Mutating a minibinder against a Brucella ArsR/SmtB transcription factor

The starting design is a 71-residue, three-helix minibinder that rests its first and third helices and a long loop against the target, an ArsR/SmtB family transcription factor from Brucella pituitosa. All structures and outcomes here are computed, not measured.

Target: MARSDLPSGKSLETKSFLTKQQAHSIAEFLRILSNANRLKMICALMHREMCKEELAKTVGLSQSAVFQHLIVLIAGRLLHRRKISATTYYQLCPQAVADIQTVQKLLEQARAINLFSPR

Starting design: SSEEIYEDLKEELEEMYEEDQKAAKSGKGPPDSDDPDDRPLSEERFQKKLRVLEHYKGKGSEDLAIALAAI

In silico complex, binder last:
Amino acid sequence: MARSDLPSGKSLETKSFLTKQQAHSIAEFLRILSNANRLKMICALMHREMCKEELAKTVGLSQSAVFQHLIVLIAGRLLHRRKISATTYYQLCPQAVADIQTVQKLLEQARAINLFSPR
Amino acid sequence: SSEEIYEDLKEELEEMYEEDQKAAKSGKGPPDSDDPDDRPLSEERFQKKLRVLEHYKGKGSEDLAIALAAI
Repeated sequence: MARSDLPSGKSLETKSFLTKQQAHSIAEFLRILSNANRLKMICALMHREMCKEELAKTVGLSQSAVFQHLIVLIAGRLLHRRKISATTYYQLCPQAVADIQTVQKLLEQARAINLFSPR
Repeated sequence: SSEEIYEDLKEELEEMYEEDQKAAKSGKGPPDSDDPDDRPLSEERFQKKLRVLEHYKGKGSEDLAIALAAI
């Protein structure tokens, strides 16, 4: 299967892990996930859309801290805002949900085969 | 509309600043955190964000958020 499994040698090198553009996008996405409070907010938003007050209560943060993190998430293109009456709600974009689920699956798989085990 | 987005973000930014100032004056600041994304909004940063928001008035939510997140 070695020859039939490998495209041309260029494809193997092209399948090298990342282009510069991909590396930038992946690094930014990972940076957004790397704040503990922001990750808690993302987990809450995986369940349903929420307003700032609900997020603050759920995560245990001030509304000011929640808003600051919401701006980062919107800048990263992970959230939509929509206003209903006087209240603004935030919802994870479908692509963000899919990406986060993919990261979750990878972490579960890595732990199952001890890729990140200290032993 | 872009004008509604600007007004909504401006109101939220002002509320954020007022809350952070009250917490600082009462000594009830947020718990310590090593992450700069967890720091409260100082007057200097608030004024910078307000200027950025005004400068990019007419842009969509994502563009305004990108500009606000940079400072």

The binder's helix 1 covers target F67 and S64, its long loop reaches target N35 and H69, and its helix 3 lies along target I71, I74 and A75. Each round mutates the working design, the best so far, and only improvements are carried forward.

Round 1 makes E19A in helix 1, where the glutamate leans on target Q63 and S64 and hydrogen-bonds to the S64 backbone. Would the variant be expected to bind less well than the starting design?

Prediction: Yes, less well. Alanine keeps no stable contact, probably because it is too short to reach.

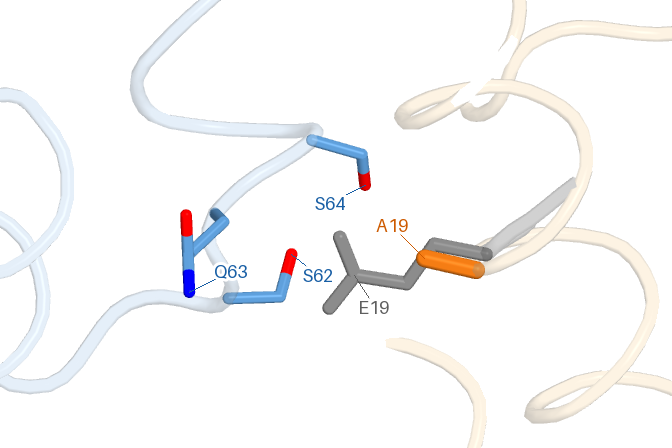
E19A beside target S62, Q63 and S64, with the old side chain gray, the new one orange and target residues blue. Throughout, dashed lines are the polar contacts of just the one model drawn; only those that persist from model to model count as bonds in the text.

Round 2 makes E12I/L13K/I66Y. In helix 1, E12 and L13 touch target F67, and E12 hydrogen-bonds to target Y90; I66 in helix 3 meets target A75. Is predicted binding better, or not?

Prediction: It is far worse, and the binder shifts. I12 touches target F67 and I71, Y66 reaches target E28 and R31, and K13 loses contact. Lysine may suit the nonpolar patch poorly, but its effect is not isolated.

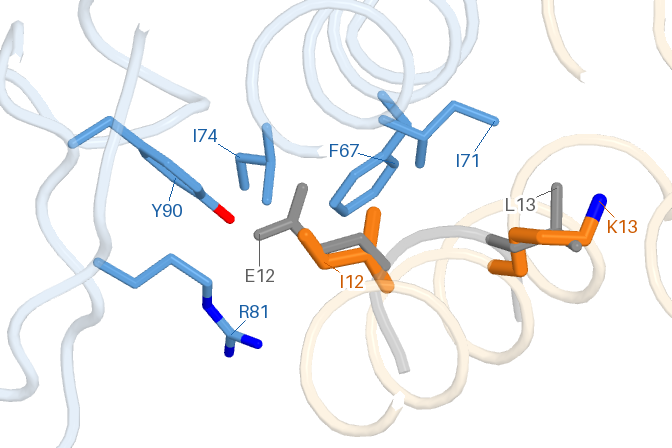
E12I and L13K near target F67, I71 and Y90, with the old binder overlaid on the new pose.

Round 3 makes E12K/E19A/R39Q. E12 meets target F67 and Y90, E19 meets target Q63 and S64, and the loop backbone at R39 hydrogen-bonds to target Q68. Where does the variant land relative to the working design?

Prediction: Far below it, with no reliable placement on the target. E19A already hurts alone, and target K52 and R81 may repel the new lysine.

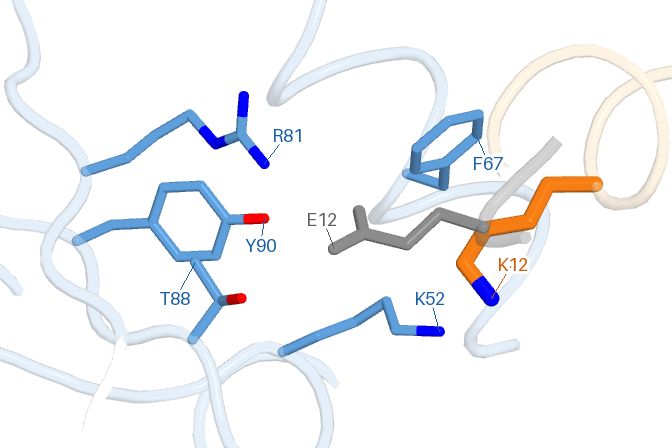
E12K among target K52, F67, R81 and Y90.

Round 4 makes L13I/D37V/E62Q. L13 touches target F67, loop residue D37 forms salt bridges with target R31 and R38, and E62 in helix 3 pairs with target R77. Would the variant be expected to bind less well?

Prediction: Yes. I13 still touches F67, V37 meets target Q68, H69 and V72, and Q62 hydrogen-bonds to the target backbone at I74 and A75. These contacts may not repay the lost salt bridges.

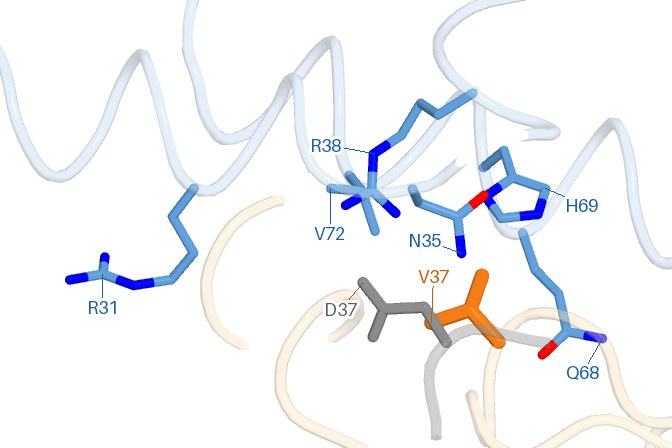
D37V among target R31, R38, Q68, H69 and V72.

Round 5 makes E11R/G60S/A65I. Neither E11 in helix 1 nor G60 in a loop holds a contact, while A65 in helix 3 rests against target I74 and A75. Is predicted binding better, or not?

Prediction: Better, and this becomes the working design. I65 meets the same nonpolar residues and may fill the space more fully. S60 stays clear of the target, R11 sits near the like charge of target K83, and binder D20 gains a hydrogen bond to target S62. No single mutation can take the credit.

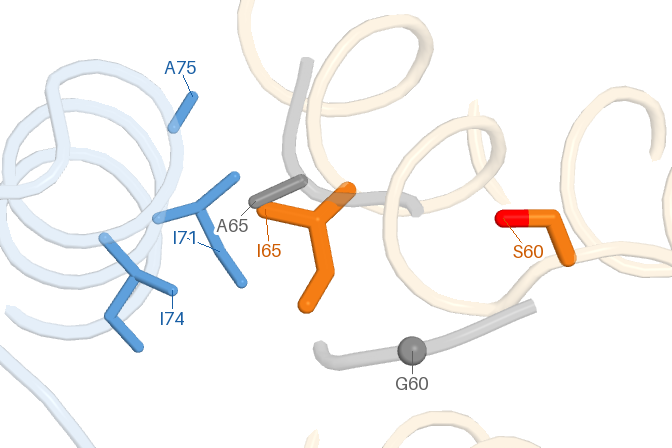
A65I and G60S with target I71, I74 and A75.

Round 6 makes L13M, replacing a helix 1 leucine that lies against target F67. Where does the variant land?

Prediction: On par, so it is not kept. Methionine also touches the ring, suggesting that another nonpolar side chain of similar size can serve.

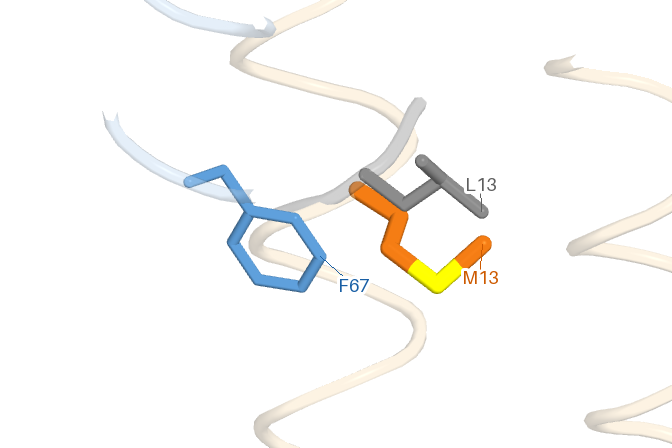
L13M beside target F67.

Round 7 makes R45T/L68K/I71V. The binder's R45 in helix 2, L68 in helix 3 and terminal I71 all graze target Q68, and L68 also brushes target I71. Would the variant be expected to bind less well?

Prediction: Yes, far less well, and its position on the target becomes uncertain. Such light contacts hardly explain this, though a lysine near target F67 and I71 may be costly.

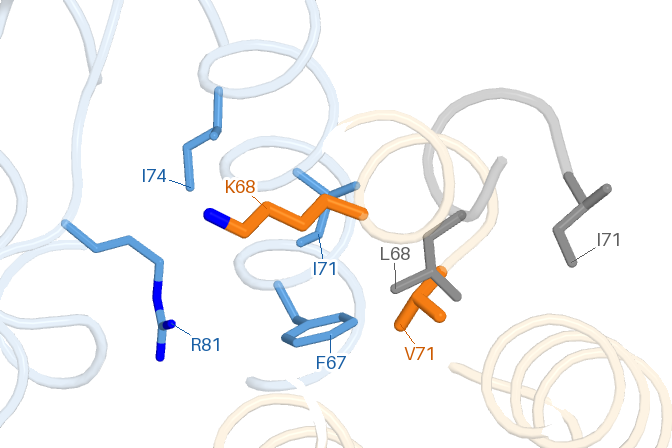
L68K and I71V near target F67, I71 and I74, with the variant overlaid on the earlier pose.

Round 8 makes D8S/L13Q/L68H. D8 in helix 1 forms a salt bridge with target K83, L13 touches target F67, and L68 grazes target Q68 and I71. Does predicted binding improve?

Prediction: No, it worsens. S8 only brushes target R81, Q13 meets F67, and H68 meets target F67 and I71. The lost charge pair and a more polar cover over the ring could both contribute.

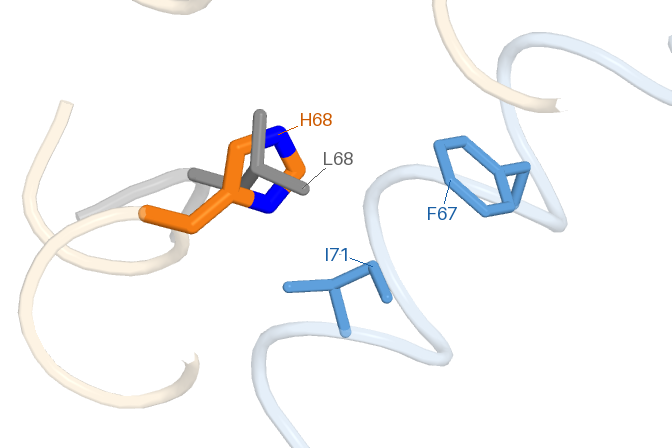
L68H beside target F67 and I71.

Round 9 makes L9N, changing another helix 1 leucine in contact with target F67. Where does this land relative to the working design?

Prediction: Below it. Asparagine makes no lasting contact, and binder L13 also leaves F67. A polar amide probably cannot sustain this hydrophobic cluster.

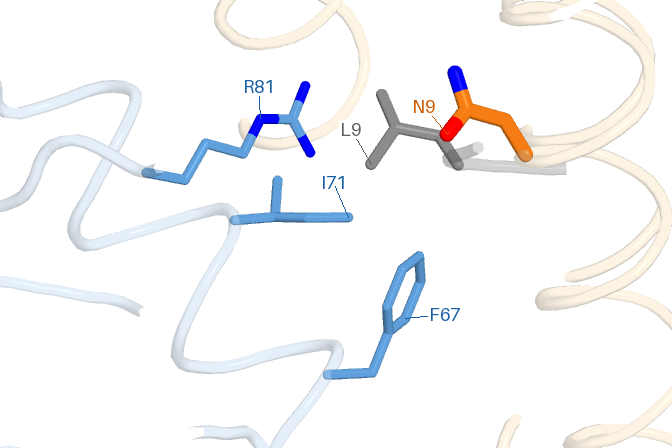
L9N near target F67, I71 and R81.

Round 10 makes R45F in helix 2, where the arginine just reaches target Q68. Would the variant be expected to bind less well?

Prediction: Yes. Phenylalanine touches Q68 just as lightly, but binder L13 leaves target F67 and binder D20 loses hydrogen bonds to target S62 and the S64 backbone. The harm seems indirect.

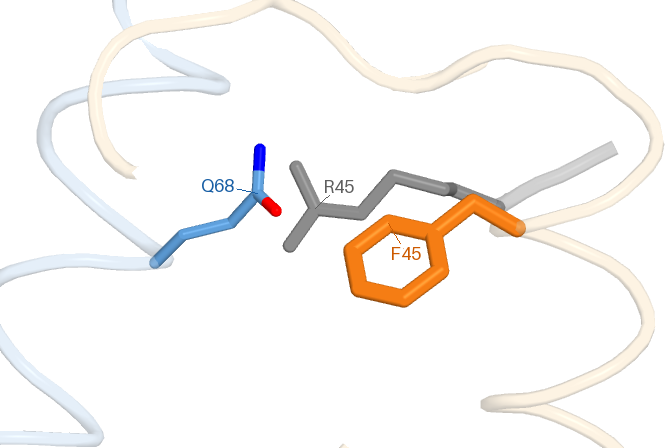
R45F beside target Q68.

Round 11 makes E12M/R39F/A69V. E12 now pairs with target R81 and hydrogen-bonds to target T88, R39 skims target S62 and A65, and A69 in helix 3 sits against target I71 and V72. Is predicted binding better, or not?

Prediction: It is far worse, and no dependable arrangement emerges. Losing E12's polar bonds or crowding the site of A69 might be responsible.

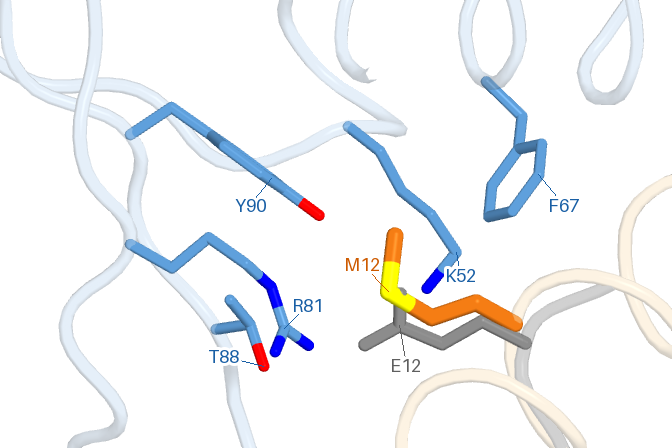
E12M among target K52, F67, R81 and T88, with the variant overlaid on the earlier pose.

Round 12 makes E12Y/P30I/K49E. E12 bonds to target R81 and T88, loop residue P30 rests on target L61 and S62, and K49 in helix 2 hydrogen-bonds to target Q68. Where does the variant land?

Prediction: Far below the working design. Y12 lies against target K52 and F67, I30 loses contact, and E49 keeps the Q68 bond. Losing the acid at 12 and the loop's rigid proline may both matter.

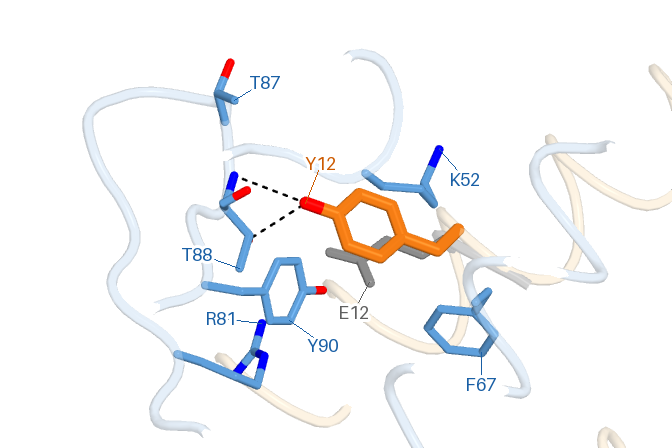
E12Y among target K52, F67, R81 and T88.

Round 13 makes L68F in helix 3, where leucine lightly touches target Q68 and I71. Would the variant be expected to bind less well?

Prediction: No, about as well, and the working design stays. F68 settles against target F67 and I71 while binder L13 leaves F67, so gain and loss may cancel.

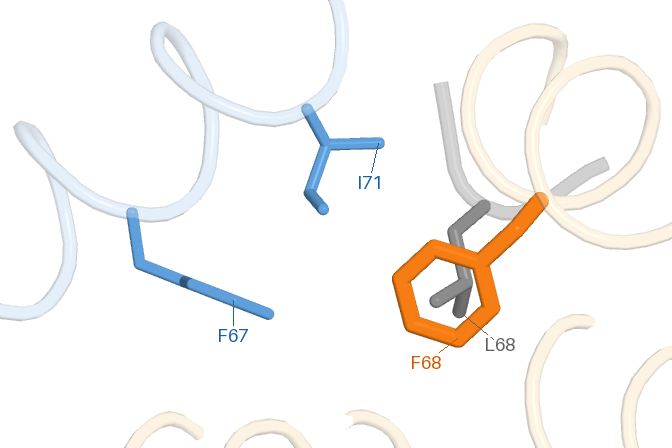
L68F beside target F67 and I71.

Round 14 makes M16S in helix 1, where methionine spans target K52, Q63, S64 and F67. Is predicted binding better, or not?

Prediction: Better, and M16S joins the working design. Serine hydrogen-bonds to K52 and stays against Q63 and S64, while binder E19 gains contact with Q63. A small hydroxyl side chain seems to suit this polar rim.

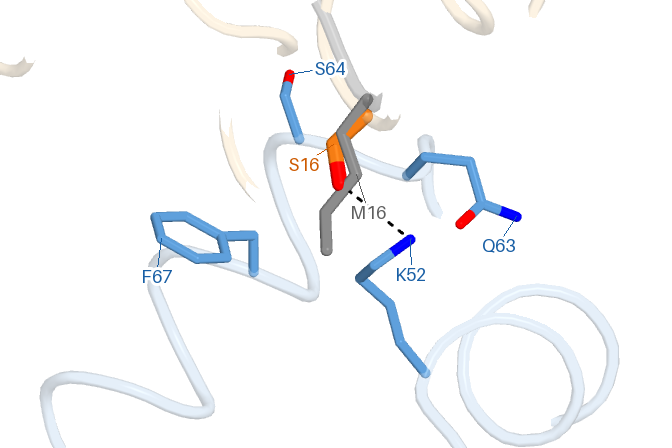
M16S among target K52, Q63, S64 and F67.

Round 15 makes D37S in the long loop, where the aspartate now engages the target only through a backbone hydrogen bond to H69. Where does the variant land?

Prediction: On par, so it is set aside. Serine keeps that bond and adds one to target N35, suggesting that the charge is dispensable in this design.

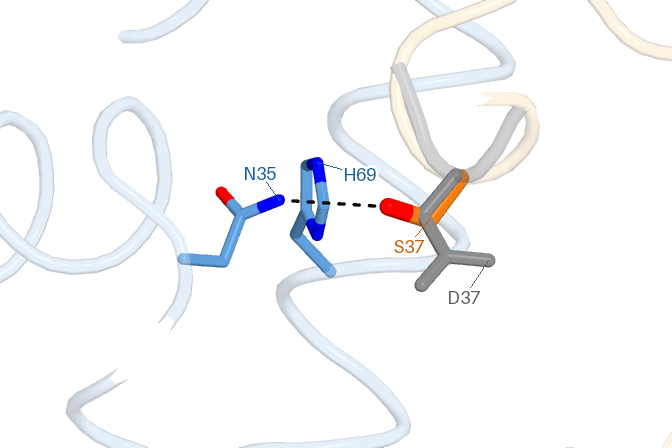
D37S beside target N35 and H69.

Round 16 makes K49H, replacing the helix 2 lysine that hydrogen-bonds to target Q68. Would the variant be expected to bind less well?

Prediction: Yes, far less well. Histidine presses against target Q68 and I71 without that bond, the binder shifts, and its S16 lets go of target K52. A long, flexible polar side chain may help set the binder's position.

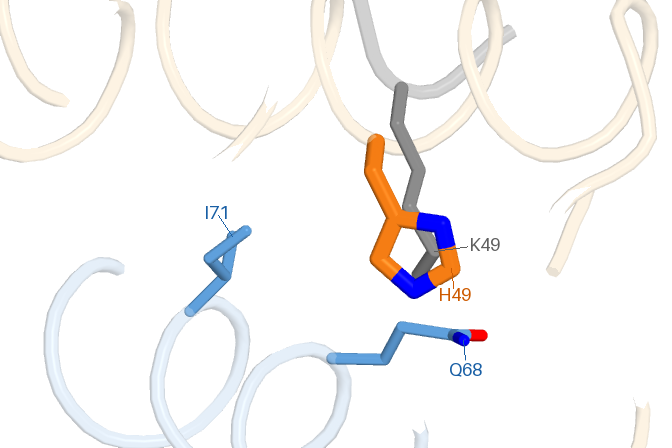
K49H near target Q68 and I71, with the old binder overlaid on the new pose.

Round 17 makes D8E in helix 1, where aspartate forms salt bridges with target R81 and K83. Does predicted binding improve?

Prediction: No, it is about the same, and D8 stays. Glutamate touches R81 but forms neither bridge, so those particular pairings appear inessential.

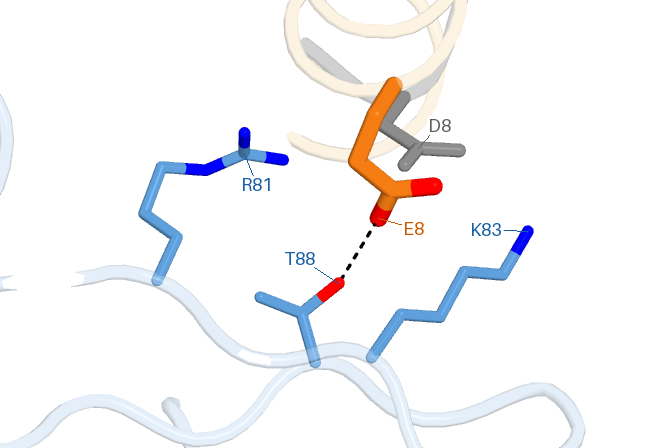
D8E near target R81, K83 and T88.

Round 18 makes D8Q/L41Y/A69S. D8 pairs with target R81 and K83, and A69 touches target I71 and V72. The backbones of loop residue L41 and of A69 hydrogen-bond to target S64 and Q68, respectively. Where does the variant land?

Prediction: Far below the working design, in a different pose. Q8 meets target I74, Y41 loses contact, and S69 only grazes target R38 and V72. Disturbing several separate footholds probably dislodges the binder.

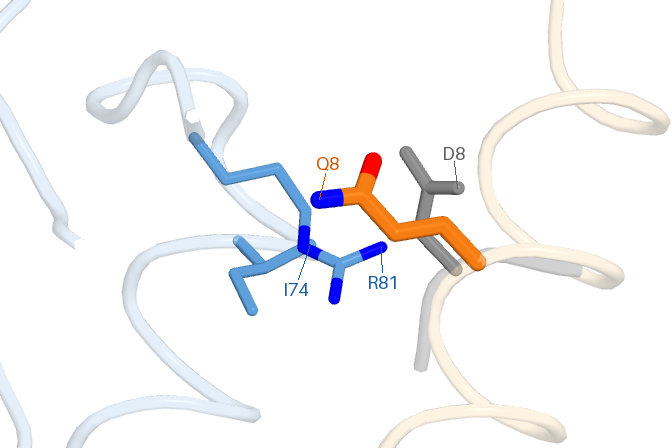
D8Q near target I74 and R81, with the old binder overlaid on the new pose.

The best design overall carries E11R/M16S/G60S/A65I. It is predicted to bind far better than the start, with a confidently modelled interface.

Final design: SSEEIYEDLKRELEESYEEDQKAAKSGKGPPDSDDPDDRPLSEERFQKKLRVLEHYKGKSSEDLIIALAAI

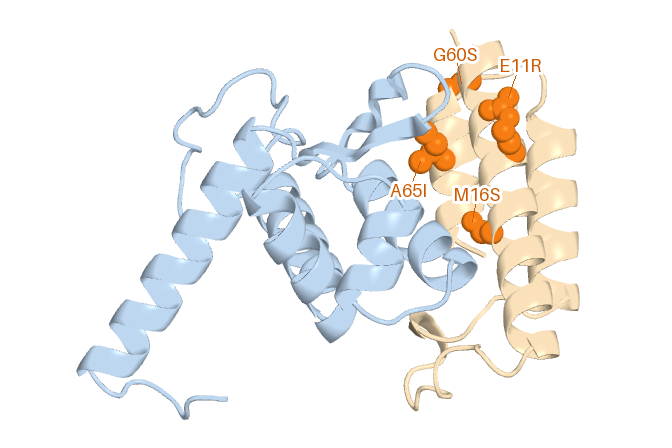
The final complex, with the target pale blue, the binder pale orange and side chains that differ from the start as orange spheres.

The predictions favor nonpolar cover for the target's hydrophobic patch: leucine at binder position 9, leucine or methionine at 13 against target F67, and leucine or phenylalanine at 68. Binder I65 and A69 extend this cover over target I71, V72, I74 and A75, though neither is tested alone.

Around that patch, they favor polar binder residues: an acid at 8 near target R81 and K83, glutamate at 12 for target T88 and Y90, serine at 16 for target K52, glutamate at 19 beside target Q63, and lysine at 49 for target Q68. The binder's D20 and D38, never mutated, add hydrogen bonds around target S64 and N35, and its E62 pairs with target R77.

They disfavor L9N, E19A, R45F and especially K49H. Every variant that replaces binder E12 or puts a polar residue at 13 or 68 also fares worse, though always alongside other mutations.